Designing a minibinder against the Mariniphaga ribonuclease P protein component

Target sequence: MDKLFSEGETFLFYPLKVVHTEISFQEPFLAKVGFAVSKKLFKRAVRRNLIKRRMREAYRLNKHLLTPDELSTKKAIFFIYVSKEVLSFKTIEKAMKKSLSSLAESINSVP

Starting binder sequence: DEDEDDEAETMLLILIAYAVIILILMQSGSSENDKRIEKLFERMKKLFEEYRKISGNNPYIPRLSFLMNKGPSSVKKLFSIFKEIYDREQQ

Structure prediction before any mutation:
Amino acid sequence: MDKLFSEGETFLFYPLKVVHTEISFQEPFLAKVGFAVSKKLFKRAVRRNLIKRRMREAYRLNKHLLTPDELSTKKAIFFIYVSKEVLSFKTIEKAMKKSLSSLAESINSVP
Amino acid sequence: DEDEDDEAETMLLILIAYAVIILILMQSGSSENDKRIEKLFERMKKLFEEYRKISGNNPYIPRLSFLMNKGPSSVKKLFSIFKEIYDREQQ
Repeated sequence: MDKLFSEGETFLFYPLKVVHTEISFQEPFLAKVGFAVSKKLFKRAVRRNLIKRRMREAYRLNKHLLTPDELSTKKAIFFIYVSKEVLSFKTIEKAMKKSLSSLAESINSVP
Repeated sequence: DEDEDDEAETMLLILIAYAVIILILMQSGSSENDKRIEKLFERMKKLFEEYRKISGNNPYIPRLSFLMNKGPSSVKKLFSIFKEIYDREQQ
């Protein structure tokens, strides 16, 4: 299981599991980002929406870490929350920053 | 038992994520995305095989297996079924 998730298009910075890919330059459009929270772990929609809101805000505040220079870099990114706890915004933001920095490095260091 | 249910749910969410990303790539219309689509689809197939091992007598498995063998053109239907399983298991 971990081998399938850790190769290339997935990685983990707890509590965020990230699935991603780059999109070709021929069809320019902005990055597409999705957020998922387990309904099994968080049966109340208020909790799930709180977590999604925290992930969305952390992304919005830090998406500049992905922002390419003049290259038209486009991404499809899906963030999956894998913690059983409702973690603070600061904890989620810390993981989001690490995730976005890792994604930026992956773009620049493609062999 | 409870660990297997958590693992199955996590796999299902990742399968859904693969399906969504593949659909986004297909909507781009660029042939340069074809290789990425195939790569992601193959990863989704591998994960689906692991999901199948722990899903027991899930009645959706035969249809999912059929669609997986048809290739990336089936991803819209695969997404719909994955989502239906996820929604039902949360009831």

All structures and outcomes described here were computed, and none has been tested by experiment.

1. The first trial made the changes E9Q and I21A in helix 1 of the starting binder, the initial parent sequence. Binder E9 had hydrogen-bonded to target S38 and the K40 backbone, while I21 had rested against target V19, T21 and A76. The variant ranked worse, and the parent was kept. No reliable binding arrangement emerged. Losing a charge beside a lysine or shrinking a hydrophobic contact could each have been responsible.

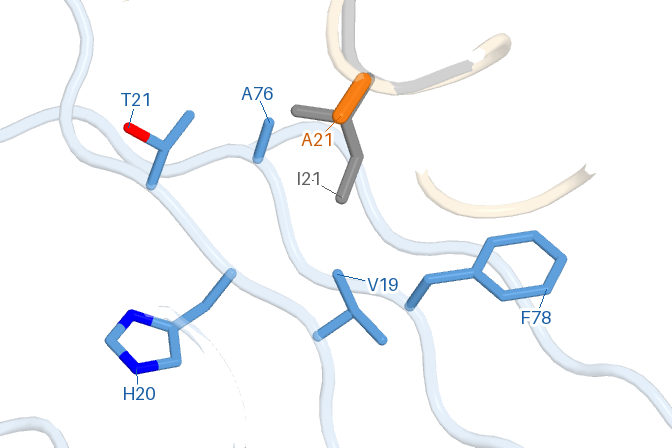
I21A overlaid on the parent's pose near target V19, T21 and A76, with the old side chain gray, the new one orange and target residues blue. Here and below, any dashes link polar atoms that lie close in one sampled model; the discussion ignores those that don't recur across predictions.

2. I14P in helix 1 was paired with R36Q in helix 2. I14 had touched target F5 and K17, and R36 had formed a salt bridge and a backbone hydrogen bond with target E22. Predicted affinity decreased, so neither change was retained. The binder's position was left uncertain. Proline tends to disrupt a helix, and neutral glutamine cannot form a salt bridge.

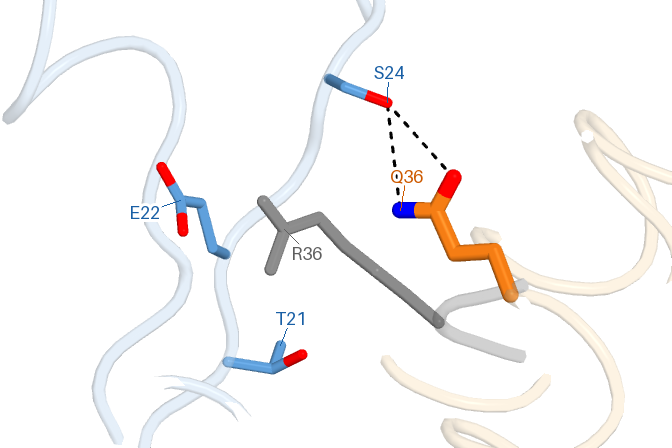
R36Q with target T21, E22 and S24.

3. D6Y and I14T both altered helix 1, where D6 had formed a salt bridge with target K84 and I14 had contacted target F5 and K17. Predicted affinity increased, and this variant became the parent sequence. Y6 lay against target L41 and V82 and hydrogen-bonded to the V82 backbone, whereas T14 only grazed the target. Binder D3 took over the pairing with K84. The aromatic ring may have exploited a hydrophobic patch that aspartate could not, although the two changes were not tested separately.

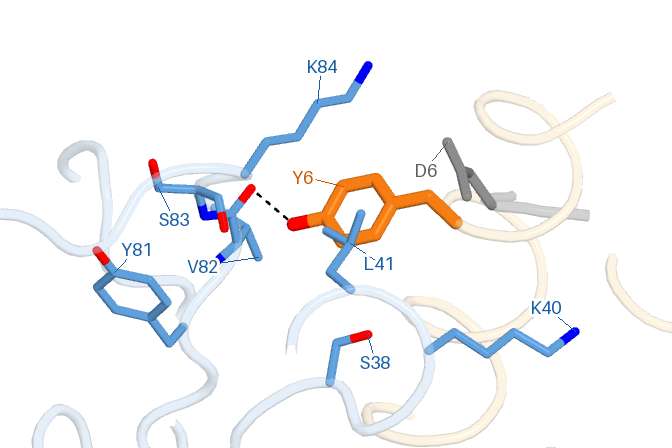
D6Y with target L41, V82 and K84.

4. This trial combined L13P and L25N in helix 1. L13 had leaned on target I80, and L25 on target T21 and I23. The pair was expected to reduce affinity greatly and was discarded. The complex could not be modelled with confidence, plausibly because proline distorted the helix or because polar asparagine suited I23 poorly.

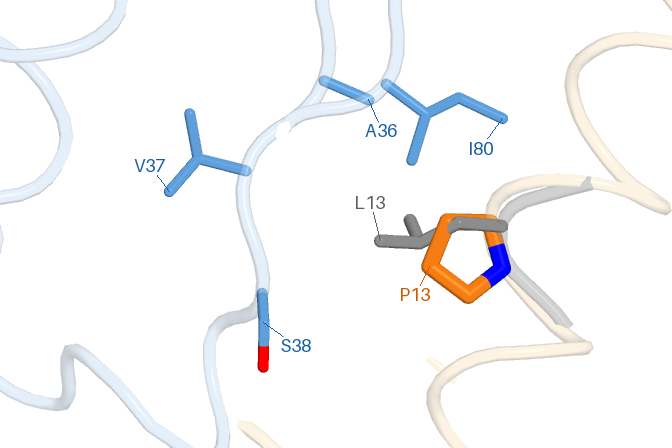
L13P overlaid on the parent's pose, with target V37, S38 and I80.

5. The next changes were D3T in helix 1 and L40R in helix 2. D3 had supplied the salt bridge to target K84, and L40 had sat against target E9 and T21. The variant ranked far worse, leaving the parent in place. Its binding geometry was unresolved. Threonine removed a charge pair, and arginine, despite the nearby glutamate, may have fitted poorly into the space leucine had filled.

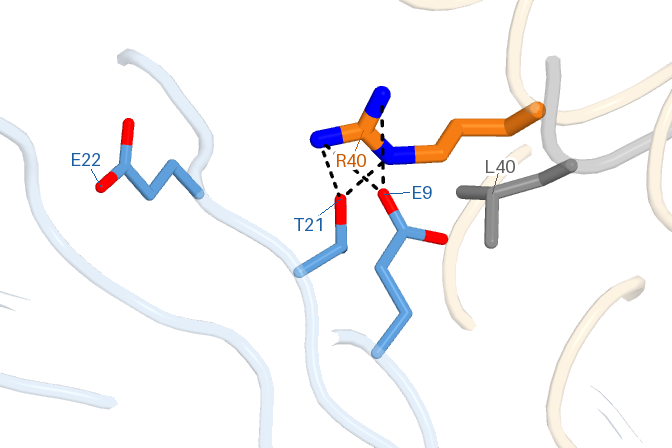
L40R with target E9, T21 and E22.

6. D5G and E9K replaced two acidic residues in helix 1. D5 had only brushed target K40, while binder E9 had hydrogen-bonded to target S38 and the backbone of K39 and K40. Predicted affinity decreased sharply, and both changes were dropped. No dependable complex was obtained. The new lysine may have been repelled by the target's lysine-rich loop, and glycine may have loosened the helix.

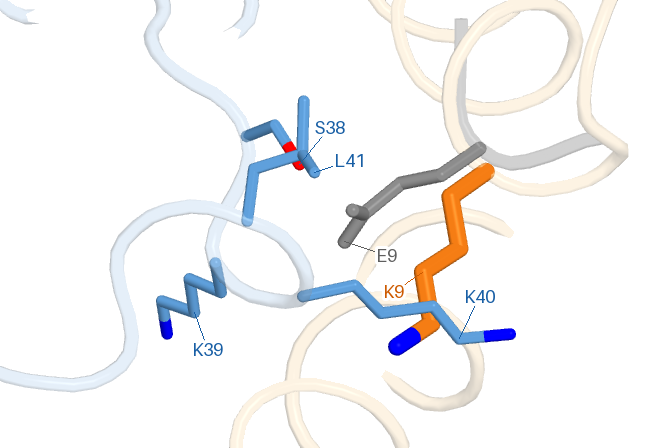
E9K overlaid on the parent's pose, with target S38, K39 and K40.

7. L25F in helix 1 accompanied E32R in helix 2. L25 had contacted target T21 and I23, and E32 had touched target S24. Together they were expected to hurt considerably, so the parent was kept. The binder found no well-defined placement. Crowding by the rigid ring and the reversal of charge were both possible causes.

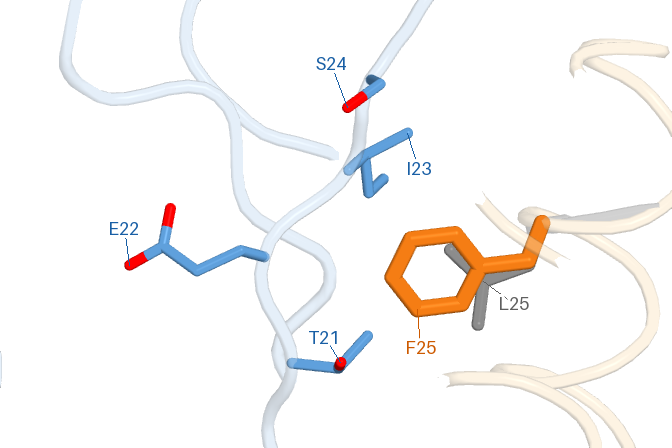
L25F overlaid on the parent's pose, with target T21, I23 and S24.

8. V20S and I21L changed neighbors in helix 1. V20 had made no consistent contact with the target, whereas I21 had covered target V19, H20, T21 and A76. This variant ranked better and became the parent sequence. S20 now met target F78, L21 kept the same four partners, and binder T14 settled against target K17, although binder E89 lost a salt bridge to target K40. Replacing two beta-branched side chains may have let the helix sit more snugly on the target's strands.

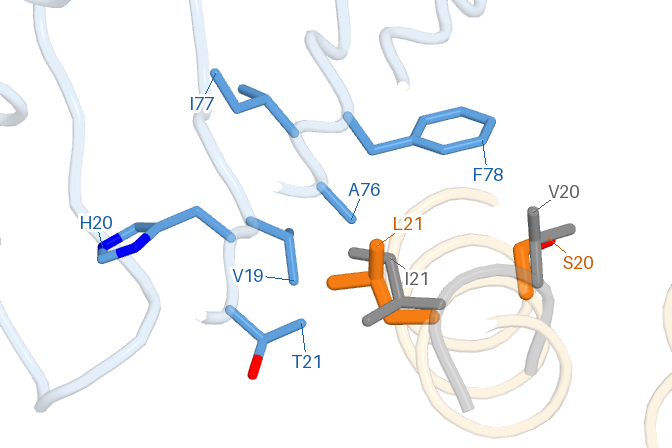
V20S and I21L with target V19, H20, T21, A76 and F78.

9. T10I in helix 1 was combined with R36K in helix 2. T10 had lain at the edge of contact with target K17 and V82, and R36 had hydrogen-bonded to target S24 and the E22 backbone. The changes were expected to enhance affinity, and both were carried forward. I10 packed against V82, while K36 kept the bond to E22 but not the one to S24. Binder I24 also reached target A76. Better hydrophobic coverage of V82 was a plausible reason, though lysine may have contributed.

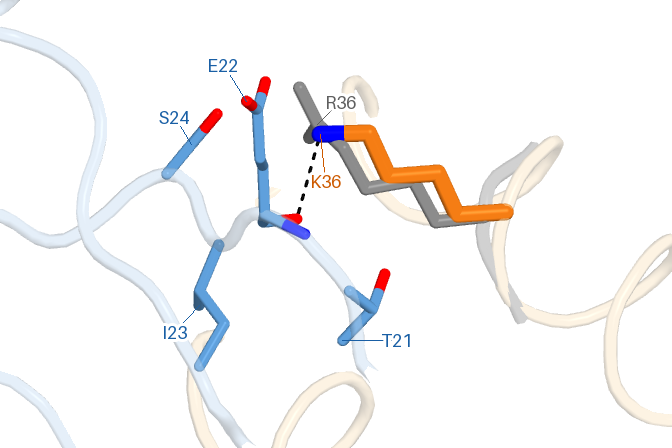
R36K with target E22, I23 and S24.

10. A17W and Y18T redistributed bulk in the middle of helix 1. A17 had fitted against target V19 and F78, and Y18 against target T10 and V19. Predicted affinity decreased greatly, and the parent was retained. The binder adopted a different orientation, with W17 on target K32, V33, A76 and F78 and T18 just reaching target F25. Tryptophan was probably too large for the original fit, and threonine could not cover the surface that tyrosine had.

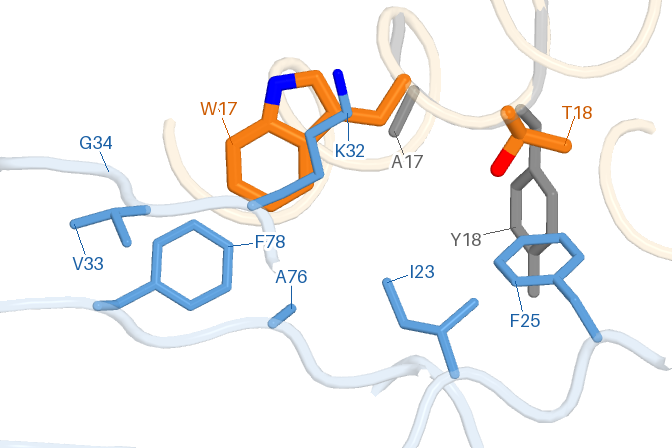
A17W and Y18T, with the old binder overlaid on the new pose, near target F25, K32, V33, A76 and F78.

11. E9Q was tried again, now with Y18F, also in helix 1. Binder E9 had rested on target S38 and K40, and Y18 on target T10 and V19. The variant ranked far worse and was set aside. The modelled complex was too uncertain to reveal contacts. All three variants lacking glutamate at position 9 had fared poorly, suggesting that its charge mattered, but each carried a second change, here the loss of a hydroxyl group.

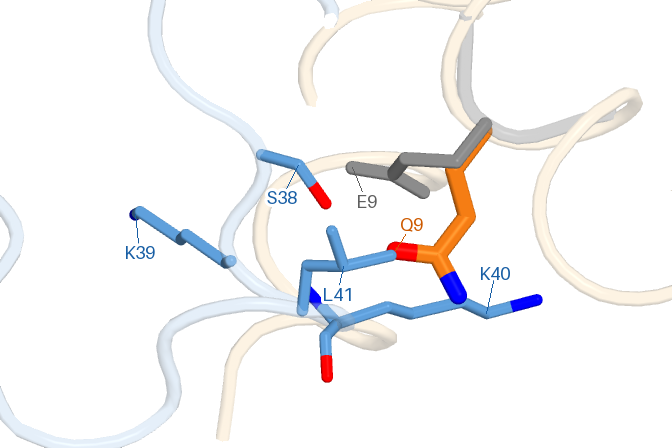
E9Q overlaid on the parent's pose, with target S38, K39 and K40.

12. S55E altered a binder loop and E89Q altered helix 4. S55 had no lasting target contact, and E89 had only skimmed target K40. Predicted affinity was essentially unchanged, so the parent stayed. E55 likewise made no regular contact, and Q89 remained marginal, consistent with both positions lying outside the core of the interface.

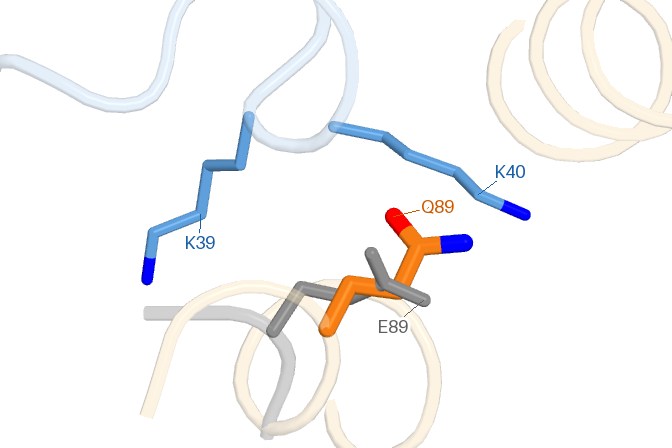
E89Q with target K39 and K40.

13. E89Q was next paired with Q90G at the end of helix 4. E89 had been in slight contact with target K40, while Q90 had hydrogen-bonded to target K39. The combination was expected to help and became the parent sequence. G90 hardly touched K39, but Q89 now lay against K40, binder Y86 met target S38, and the backbone of binder D87 hydrogen-bonded to K39. Since E89Q had brought no gain alongside S55E, glycine may have allowed the helix end to settle against this loop, alone or together with Q89.

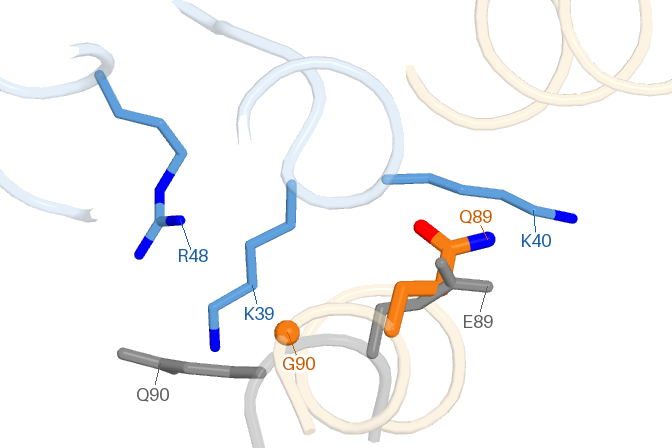
E89Q and Q90G with target K39, K40 and R48.

14. A17L in helix 1 was tested with K36N in helix 2. A17 had contacted target V19 and F78, and K36 had hydrogen-bonded to the backbone of target E22. A large decrease in predicted affinity ruled the pair out. The binder could not be placed reliably. Like tryptophan, leucine may have overfilled position 17, while asparagine may have been too short to reach E22.

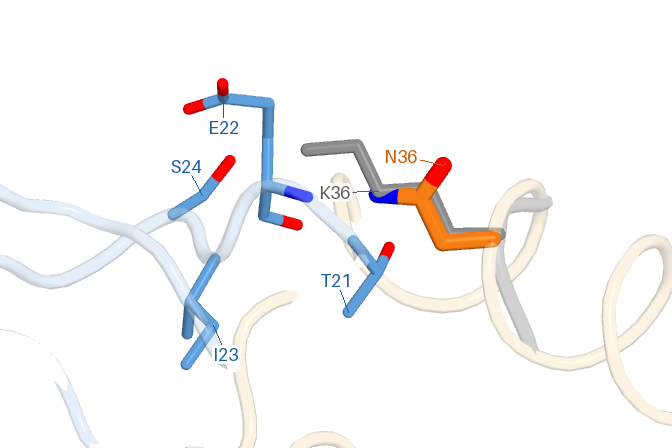
K36N overlaid on the parent's pose, with target T21, E22 and S24.

15. I10L and L21M exchanged hydrophobic residues in helix 1. I10 had touched target V82, and L21 had touched target V19, H20, T21 and A76. The variant ranked worse and was not adopted. Both new side chains kept the same partners. Binder I24 lost contact with A76, but binder E9 gained hydrogen bonds to the backbone of target K39 and K40, so the contacts did not clearly explain the result.

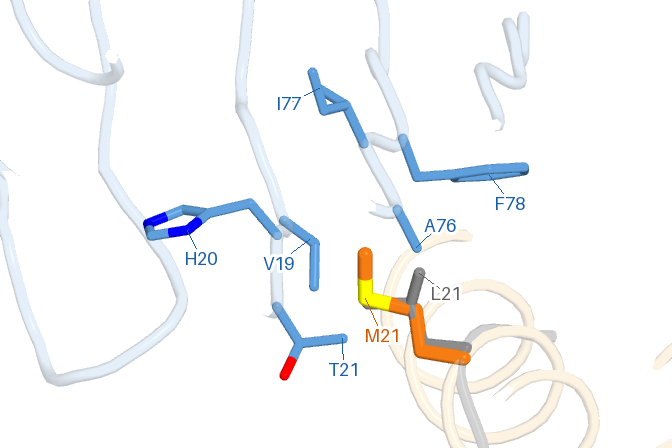
L21M with target V19, H20, T21 and A76.

16. Y6W and I24E both lay in helix 1. Y6 had covered target L41, V82 and K84 and hydrogen-bonded to the V82 backbone, while I24 had contacted target I23, K32 and A76. These changes were expected to reduce affinity substantially, and the parent was kept. No trustworthy arrangement was found. Tryptophan lacks tyrosine's hydroxyl, and glutamate may have been costly to bury in a largely hydrophobic site, even near K32.

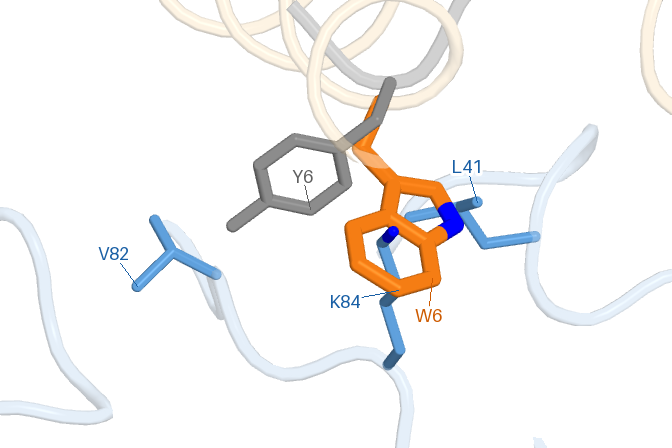
Y6W overlaid on the parent's pose, with target L41, V82 and K84.

The best design came from trial 13 and carried D6Y, T10I, I14T, V20S, I21L, R36K, E89Q and Q90G. It ranked far better than the starting binder, and its interface was predicted with confidence.

Final binder sequence: DEDEDYEAEIMLLTLIAYASLILILMQSGSSENDKKIEKLFERMKKLFEEYRKISGNNPYIPRLSFLMNKGPSSVKKLFSIFKEIYDRQGQ

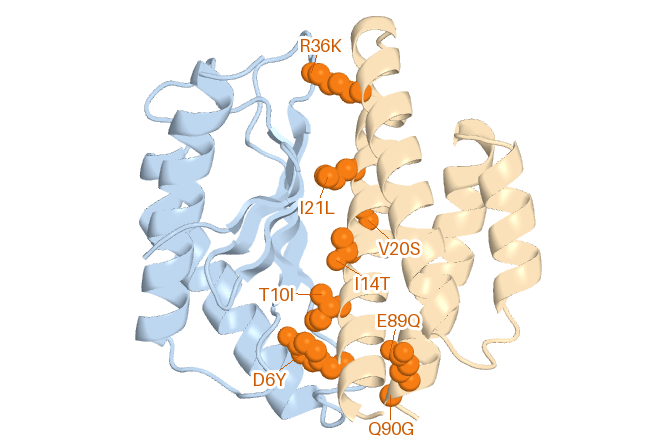
The final complex, with the target pale blue, the binder pale orange and side chains that differ from the start as orange spheres.

The predictions favored a binder that laid helix 1 along the target's strands, though paired changes left individual preferences tentative. Tyrosine at binder position 6 and isoleucine at 10 covered the patch around target V82. Aliphatic side chains at 13, 21, 24 and 25 met target I80, V19, A76 and I23, with Y18 also on V19. Small residues suited positions 17 and 20, facing target F78, and T14 hydrogen-bonded to target K17.

Around this core, the favored design placed acidic D5 and E9 beside target K40, while Y86, D87, Q89 and a compact G90 bordered the same loop. On helix 2, K36 reached the backbone of target E22, L40 rested on target T21, and R43 paired with target E7 and E9. The predictions argued against proline in helix 1, bulk at position 17, loss of the acid at binder position 9, and polar or charged replacements at 24, 25 and 40.